# Case Study: A Three-Helix Minibinder Against a Bacterial Sigma-70 Domain

The target is the RNA polymerase sigma-70 domain-containing protein from Bacteria.

Target sequence: MDHILDGLKPREQQVIRERYGFSDNREKTLEEVGSMLGVTRERVRQIESKALKKLRTRLKAKKFVM

Starting binder sequence: SAEDPIEALLENLDRLLKRFDSNSEIRDAIEALRKKLLELRAIVAASEGGEDAEEEDDRANSVMRPILRDLFKIQRLIRRYEAQQ

Co-folded model of the target and the binder:
Amino acid sequence: MDHILDGLKPREQQVIRERYGFSDNREKTLEEVGSMLGVTRERVRQIESKALKKLRTRLKAKKFVM
Amino acid sequence: SAEDPIEALLENLDRLLKRFDSNSEIRDAIEALRKKLLELRAIVAASEGGEDAEEEDDRANSVMRPILRDLFKIQRLIRRYEAQQ
């Protein structure tokens, strides 16, 4: 699989990687990610929501090529 | 040409199945992802009745999170398999 996160901004990629355990195979809470990034839990939630919408749009628009 | 984007992704998963058919862990992860993609398609189809865009986004995101989990799992499994070849 190629880099599915390439279309996301660096901050968005980092949030997704930590929330879904890409780095250490363990999903982190919004509060944990906020502490790691120096932002509020609500800010992390907003960033994640935008990232998920972008990823969903990419899944809908074109073939997902490996 | 008119293509169903989720159907196009499902076809890509079929190609991955052929490429990695000797690895049961990768096959099982791909089948789980296929099931979730079909669920996403059904949610989108059921929402064509004109619900709020924000409400549709919430439902779609609740299915999108498990899809992301499966995508990362498949990526890790493929990387491990290729490192052993």
């Amino acid at each position: 699989m190629d880099h599915i996160l390439d279309g996301l901004k660096p901050r968005e990629q980092q949030v997704i990687r930590e929330r879904y355990g890409f780095s250490d195979n363990r999903e982190k809470t919004l509060e944990e990610v906020g502490s790691m990034l120096g932002v509020t839990r609500e800010r992390v939630r907003q960033i994640e929501s935008k990232a998920l919408k972008k990823l969903r749009t990419r899944l809908k628009a074109k073939k997902f090529v490996m | 040409s008119a293509e169903d984007p989720i159907e196009a992704l499902l076809e890509n998963l079929d190609r991955l199945l052929k490429r990695f058919d000797s690895n049961s862990e990768i096959r099982d992860a791909i089948e789980a992802l296929r099931k979730k993609l079909l669920e996403l398609r059904a949610i989108v189809a059921a929402s064509e009745g004109g619900e709020d865009a924000e409400e549709e986004d919430d439902r779609a995101n609740s299915v999108m999170r498990p899809i992301l989990r499966d995508l990362f799992k498949i990526q890790r499994l493929i990387r491990r398999y290729e490192a052993q070849q």

Every structure and every outcome below is a computed view of the interface, not a laboratory result.

## Trial 1: I6V/R65I

When I6V/R65I was applied, contact with the target was predicted to persist unchanged, so the current lead stayed as it was. Binder residue 6, in helix 1, touched nothing on the target before or after. R65, in helix 3, had lain against target Y20 and L52 and paired its charge with E48, though target R19 sat close by with the same charge. I65 kept Y20 and L52 but lost the salt bridge. The nonpolar contact it retained may have made up for the lost charge pair.

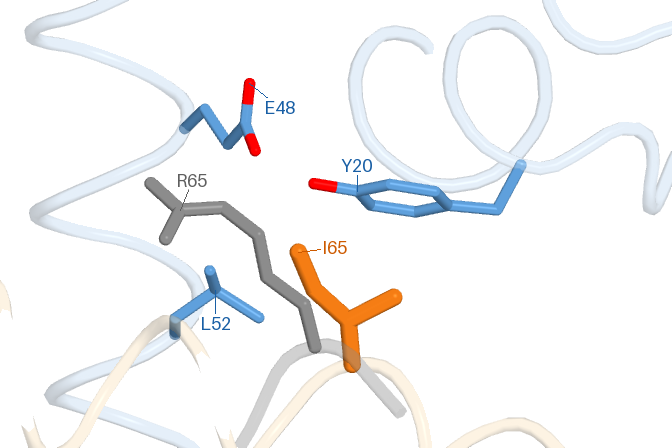
Close-up of R65I, with the old side chain in gray, the new one in orange and target residues Y20, E48 and L52 in blue. The close-ups each come from a single predicted structure, whose polar contacts are dashed; the text counts only contacts that most of the models share.

## Trial 2: M64H/F72R

Benchmarked against the current lead, the M64H/F72R variant was predicted to rank lower for binding, and it was set aside. Both positions are in binder helix 3. M64 had rested on target L52, L55, R56 and L59, while F72 had been surrounded by I4, L5, I16, Y20 and F22. Neither H64 nor R72 could be placed with confidence. A likely reason is that polar or charged groups suit such nonpolar surroundings poorly, but the pair does not show which replacement did the harm.

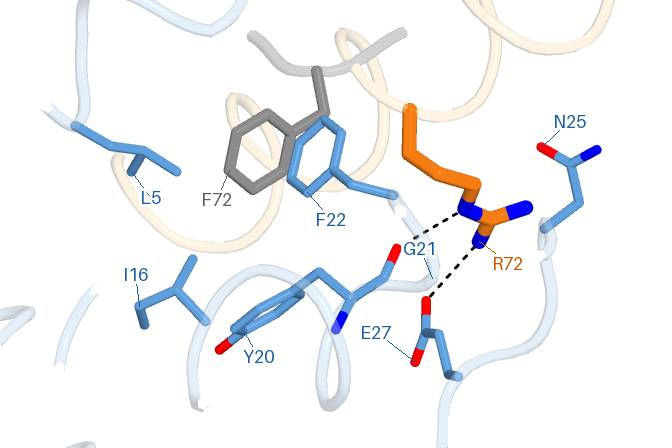
Close-up of F72R beside target residues L5, I16, Y20, G21, F22, N25 and E27.

## Trial 3: R69Y/R76Y

After R69Y/R76Y, the binder was expected to show a loss in affinity relative to the current lead, which was retained. R69, in helix 3, had contacted target Y20 and formed a salt bridge with E27. Y69 still met Y20, but tyrosine has no positive charge to offer E27. One helical stretch further on, R76 had hydrogen-bonded to target N25, and Y76 made no steady contact. Binder L9 also let go of target L59. The loss of polar partners probably mattered, though the two replacements cannot be separated.

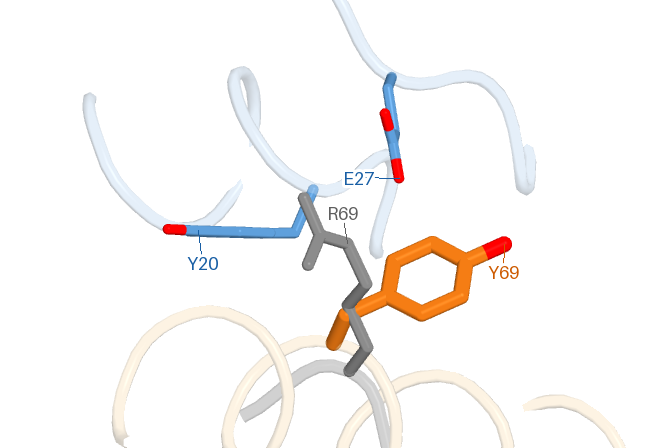
Close-up of R69Y beside target residues Y20 and E27.

## Trial 4: R79N

With R79N in place, the binder's engagement with the target was predicted to be preserved, and the current lead did not change. R79, towards the end of helix 3, had only grazed target F22, and the shorter N79 reached nothing. Elsewhere, binder R76 gained contact with target N25 while F72 lost L5. The original arginine had little contact to lose, which probably explains the small effect.

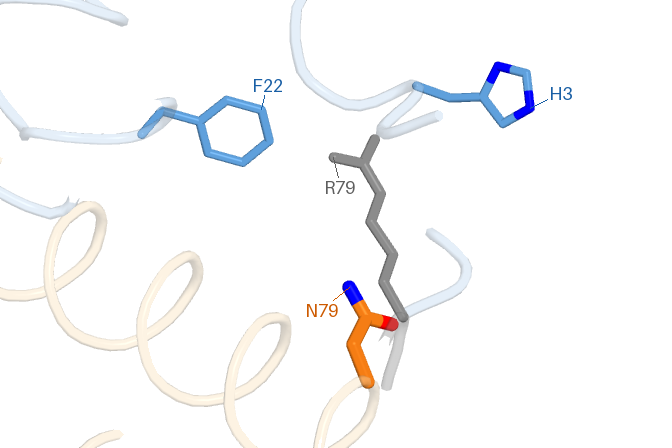
Close-up of R79N beside target residues H3 and F22.

## Trial 5: E3N

The modelled interface of the E3N variant was judged likely equal to that of the current lead, which stayed in place. Residue 3 is in the loop before binder helix 1, and neither glutamate nor asparagine made steady contact with the target there. The replacement removed a negative charge, apparently without consequence. Binder F72 lost its contact with target L5, a change that nothing at position 3 explains.

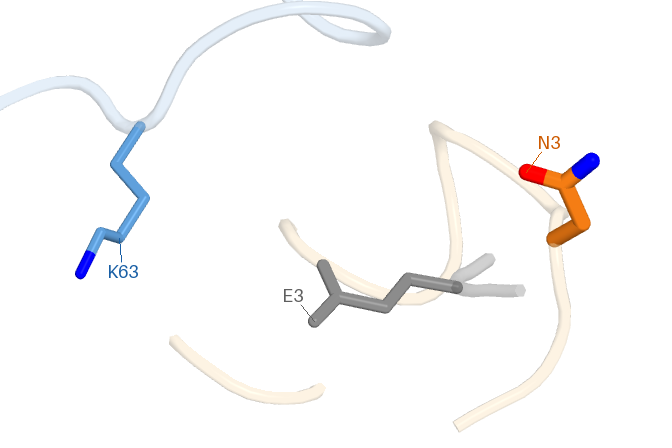
Close-up of E3N beside target residue K63.

## Trial 6: D57Q

As for the D57Q variant, it was predicted to bind the target about as well as the current lead, and it was not carried forward. D57, in binder helix 3, had formed salt bridges with target K53 and R56. Q57 is neutral and made only light contact with S49, K53 and R56. F72 again lost target L5. The charge pairs at this position therefore seem to have contributed little to the predicted binding.

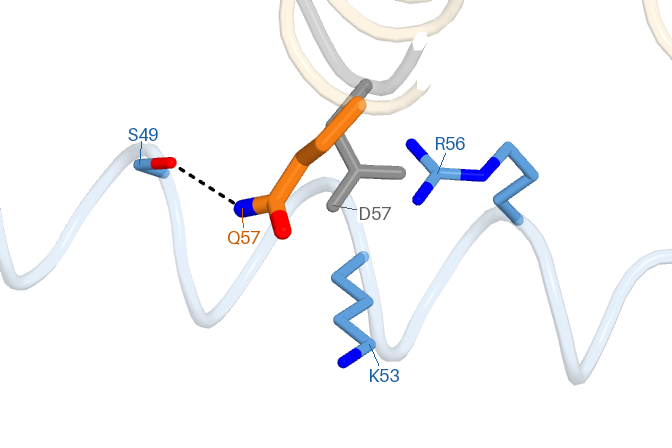
Close-up of D57Q beside target residues S49, K53 and R56.

## Trial 7: P5Y/M64Y

When P5Y/M64Y was applied, contact with the target was predicted to weaken, and the current lead was kept. In helix 1, Y5 held the earlier contact with target K60 and added K62. In helix 3, Y64 kept R56 and L59 but gave up L52 and L55, and nearby L68 lost I16 and Y20. Tyrosine's bulk and polar hydroxyl may fit this nonpolar area less well than methionine, but because both positions changed together, the blame cannot be assigned.

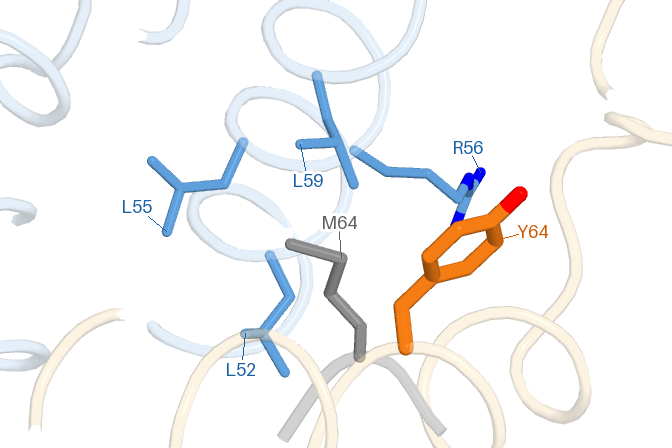
Close-up of M64Y beside target residues L52, L55, R56 and L59.

## Trial 8: A8D

Benchmarked against the current lead, the A8D variant was predicted to rank equally for binding, and the lead remained unchanged. A8, in binder helix 1, had no steady target contact. D8 formed a salt bridge with target K62, a natural match of opposite charges, while neighboring L9 lost its hold on L59. The new charge pair may have been offset by that lost nonpolar contact.

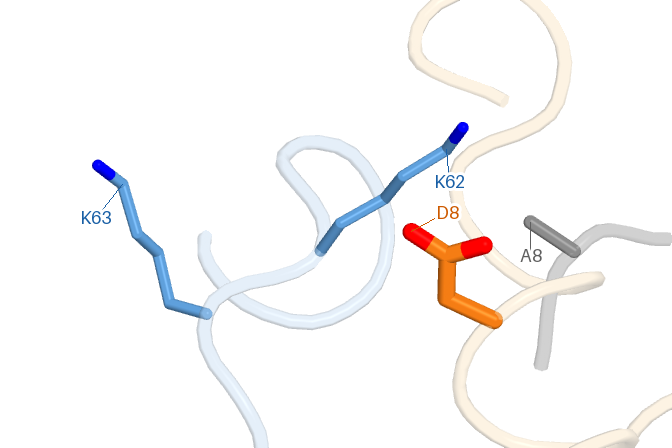
Close-up of A8D beside target residues K62 and K63.

## Trial 9: L9E/D57N

After L9E/D57N, the binder was expected to show parity in affinity with the current lead, which was not replaced. L9, in helix 1, had rested on target L59 and F64, whereas E9 made only slight contact with F64, V65 and M66. In helix 3, N57 exchanged the salt bridges of D57 for hydrogen bonds to S49 and R56. Binder M64 also lost L59, and F72 lost L5. The new hydrogen bonds may have balanced some of these losses, but the paired test cannot confirm it.

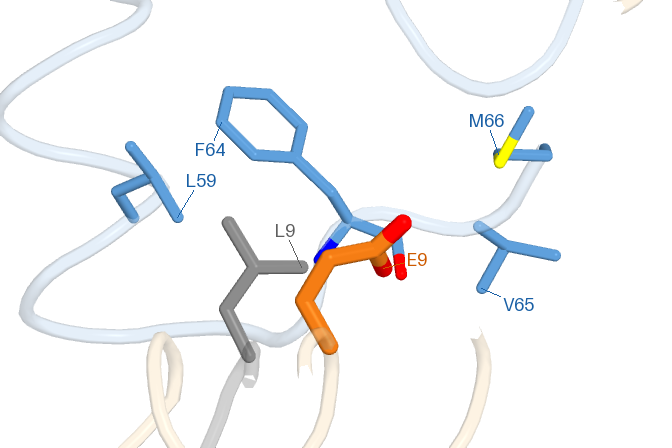
Close-up of L9E beside target residues L59, F64, V65 and M66.

## Trial 10: R65W/L68V

With R65W/L68V in place, the binder's engagement with the target was predicted to be impaired, and the variant was dropped. Both residues are in helix 3. R65 had contacted target Y20 and L52 and paired with E48, while L68 had nestled against I16, Y20 and L55. Neither new side chain was positioned confidently. Tryptophan may be too bulky here, and valine may fill less space than leucine, but the trial does not tell these possibilities apart.

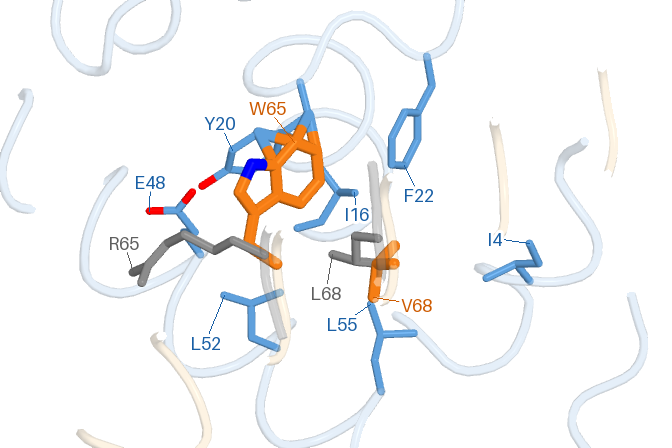
Close-up of R65W and L68V beside target residues I4, I16, Y20, F22, E48, L52 and L55.

## Trial 11: V44F

The modelled interface of the V44F variant was judged likely far better than that of the current lead, and V44F was carried forward as the new lead. V44, in binder helix 2, had made no steady target contact, while F44 lay against target L59 and K60. The whole pose shifted. P5 exchanged K60 for L59 and A61, and the backbone of E3 hydrogen-bonded to the backbone of K63. L9 lost L59, and L16 lost M66. The larger aromatic ring probably supplied useful nonpolar contact, although the shift makes its own share hard to judge.

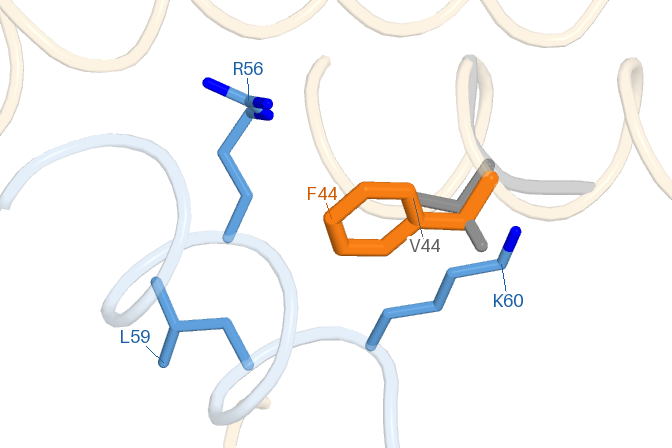
Close-up of V44F beside target residues R56, L59 and K60, with the old binder laid onto the new pose.

## Trial 12: P5D

As for the P5D variant, it was predicted to bind the target worse than the current lead, and V44F continued alone. P5, in helix 1, had been resting on target L59 and A61. D5 made only faint contact with R58, L59, A61, K62 and K63, with no salt bridge despite the positive charges nearby. The E3 backbone bond to K63 disappeared, as did contacts from binder L40 to L59 and F72 to R17. Replacing a nonpolar side chain with a charged one probably cost more than it returned.

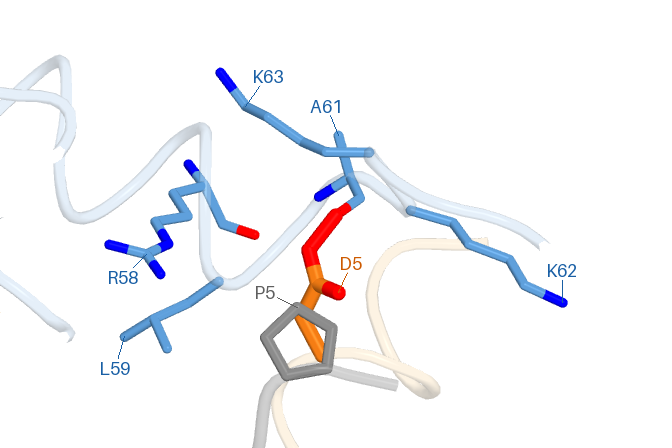
Close-up of P5D beside target residues R58, L59, A61, K62 and K63.

## Trial 13: E3K/M64L

When E3K/M64L was applied, contact with the target was predicted to strengthen, and both replacements joined V44F in the new lead. K3, in the loop before helix 1, lightly touched target K62, K63 and F64, but the backbone bond to K63 was lost. In helix 3, L64 moved from the L55, R56 and L59 contacts of M64 to L52, which N61 also gained. L40 lost L59. Leucine does keep position 64 nonpolar, but the contacts do not clearly explain the gain, and neither replacement can claim it alone.

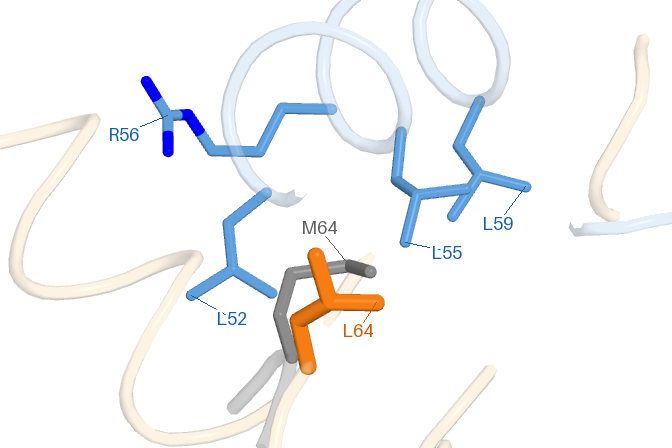
Close-up of M64L beside target residues L52, L55, R56 and L59.

## Trial 14: A8R/N12S

Benchmarked against the current lead, the A8R/N12S variant was predicted to rank equally for binding, so the lead stood. Both positions are in helix 1, and neither touched the target steadily before or after. Away from them, P5 lost A61, L16 lost M1 and F72 lost L5. These losses did not lower the predicted ranking, and the contacts do not show why.

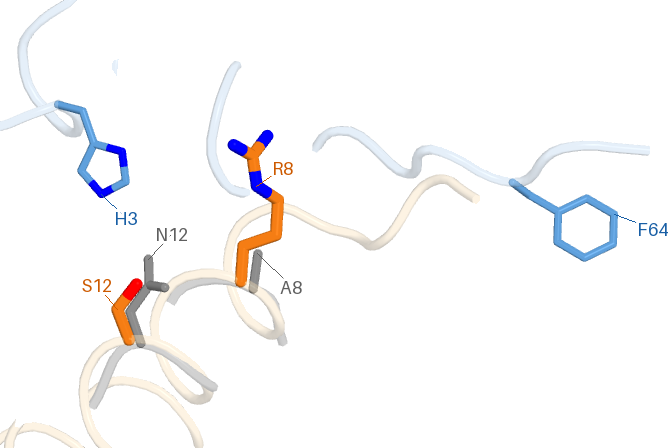
Close-up of A8R and N12S beside target residues H3 and F64.

## Trial 15: E55A

After E55A, the binder was expected to show parity in affinity with the current lead, which remained in use. Residue 55, in helix 3, made no steady target contact as either glutamate or alanine. Binder I6 gained contact with target L59, but this brought no predicted benefit. With no partner for its charge, E55 probably had little to lose.

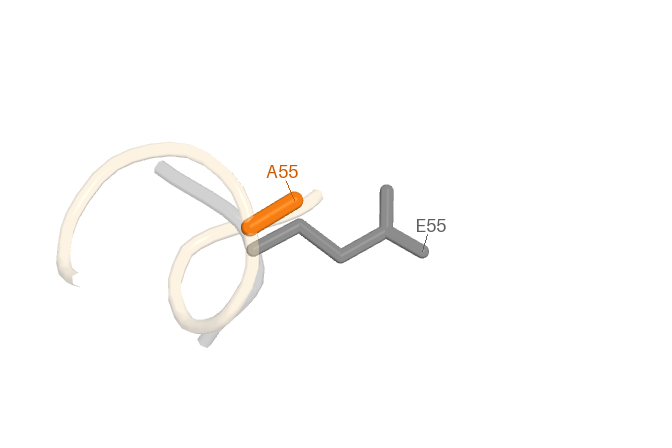
Close-up of E55A, with no target residue close enough to be drawn.

## Trial 16: S47E/E82D

With S47E/E82D in place, the binder's engagement with the target was predicted to be preserved, and neither replacement was kept. In helix 2, S47 had been free of the target, and E47 formed a salt bridge with K60. In helix 3, residue 82 remained out of contact. Binder E56 already paired with K60, so a second negative charge there may have been redundant.

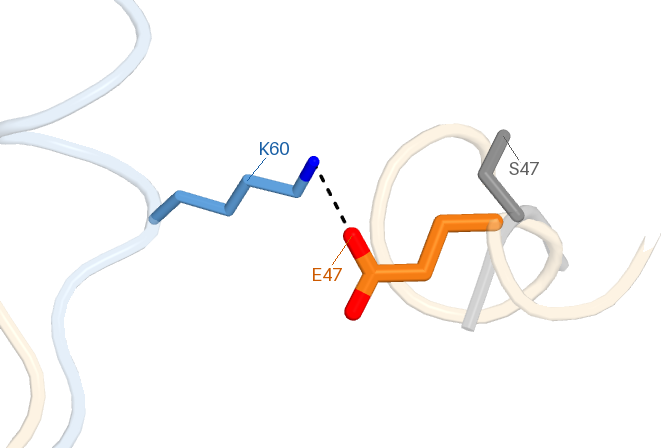
Close-up of S47E beside target residue K60.

## Trial 17: N12S/S24P

The modelled interface of the N12S/S24P variant was judged likely equal to that of the current lead, which was left unaltered. In helix 1, S12 now touched target M1, a contact absent when the same replacement accompanied A8R. Residue 24, in helix 2, met nothing before or after. So small a side chain probably adds little contact at position 12.

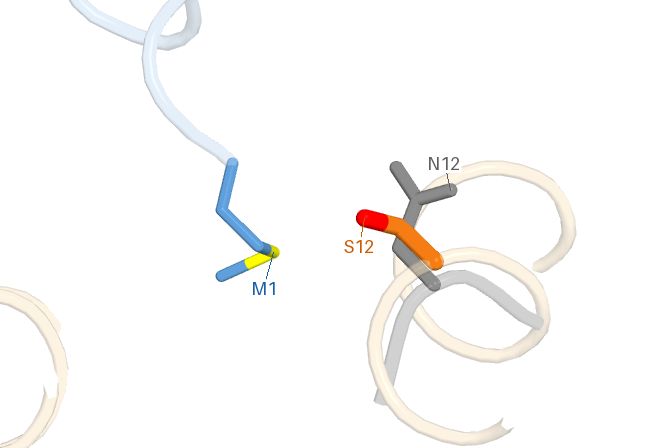
Close-up of N12S beside target residue M1.

## Trial 18: L71A

As for the L71A variant, it was predicted to bind the target about as well as the current lead, and it was not adopted. L71, in helix 3, had rested on target M1 and I4, while the much smaller A71 only brushed M1. The nonpolar contact lost here was evidently not essential to the prediction, perhaps because neighboring residues carried most of the interface.

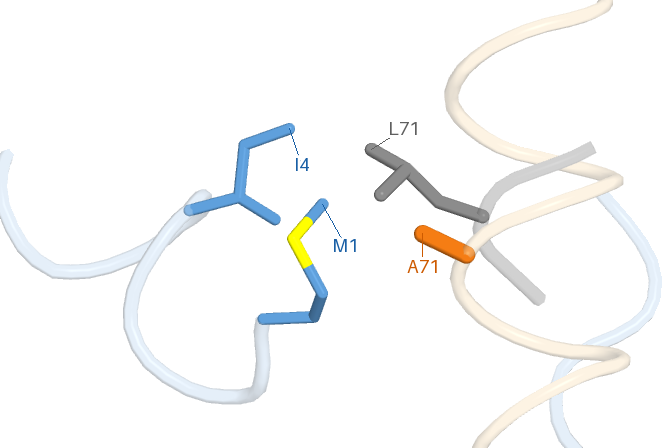
Close-up of L71A beside target residues M1 and I4.

## The Final Design

The best design overall was the lead from Trial 13, which carried E3K, V44F and M64L. It was predicted to bind far better than the starting design, with a confidently modelled interface.

Final binder sequence: SAKDPIEALLENLDRLLKRFDSNSEIRDAIEALRKKLLELRAIFAASEGGEDAEEEDDRANSVLRPILRDLFKIQRLIRRYEAQQ

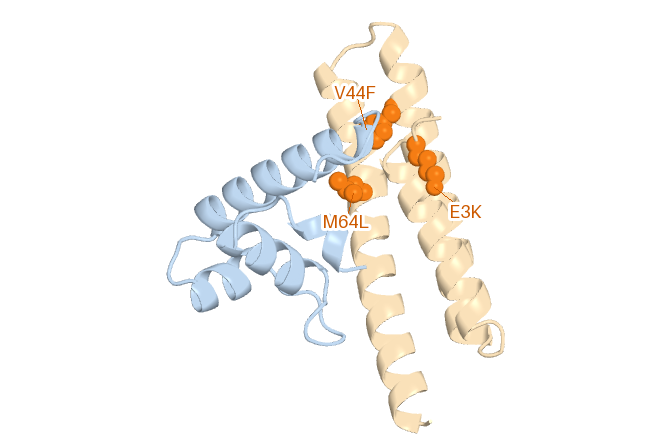
The whole final complex, with the target in pale blue, the binder in pale orange and the side chains that differ from the start shown as orange spheres.

## What This Target Wants from a Binder

The predictions favor a binder whose third helix carries most of the interface, supported by nonpolar contacts from the first two. The clearest single lesson is at position 44, where phenylalanine, tested alone, brought a large predicted gain beside target L59 and K60. Position 5 favors a compact nonpolar residue: aspartate alone was predicted to weaken binding, and tyrosine did no better when paired with M64Y.

Along helix 3, positions 64, 68 and 72 appear to need nonpolar side chains for the target surface around I16, Y20, L52 and L55. Leucine at 64 belonged to a successful pair, while histidine and tyrosine belonged to unsuccessful ones. Arginine at 72 and valine at 68 also fared poorly, but only in company, so those warnings stay provisional. Position 65 tolerated isoleucine, whereas tryptophan came with a loss that L68V may have shared.

Polar contacts seem most worth keeping at 69 and 76, where arginines meet target E27 and N25, although these two were replaced only together. At 57, by contrast, neutral glutamine held its own, so that salt bridge looks dispensable. New acids at 8 and 47 each found a lysine without improving the prediction. Charge alone is therefore a weak guide on this basic surface. The predictions favor filling nonpolar contacts first, keeping the helix 3 arginines, and avoiding charged groups where the target offers mainly nonpolar surface.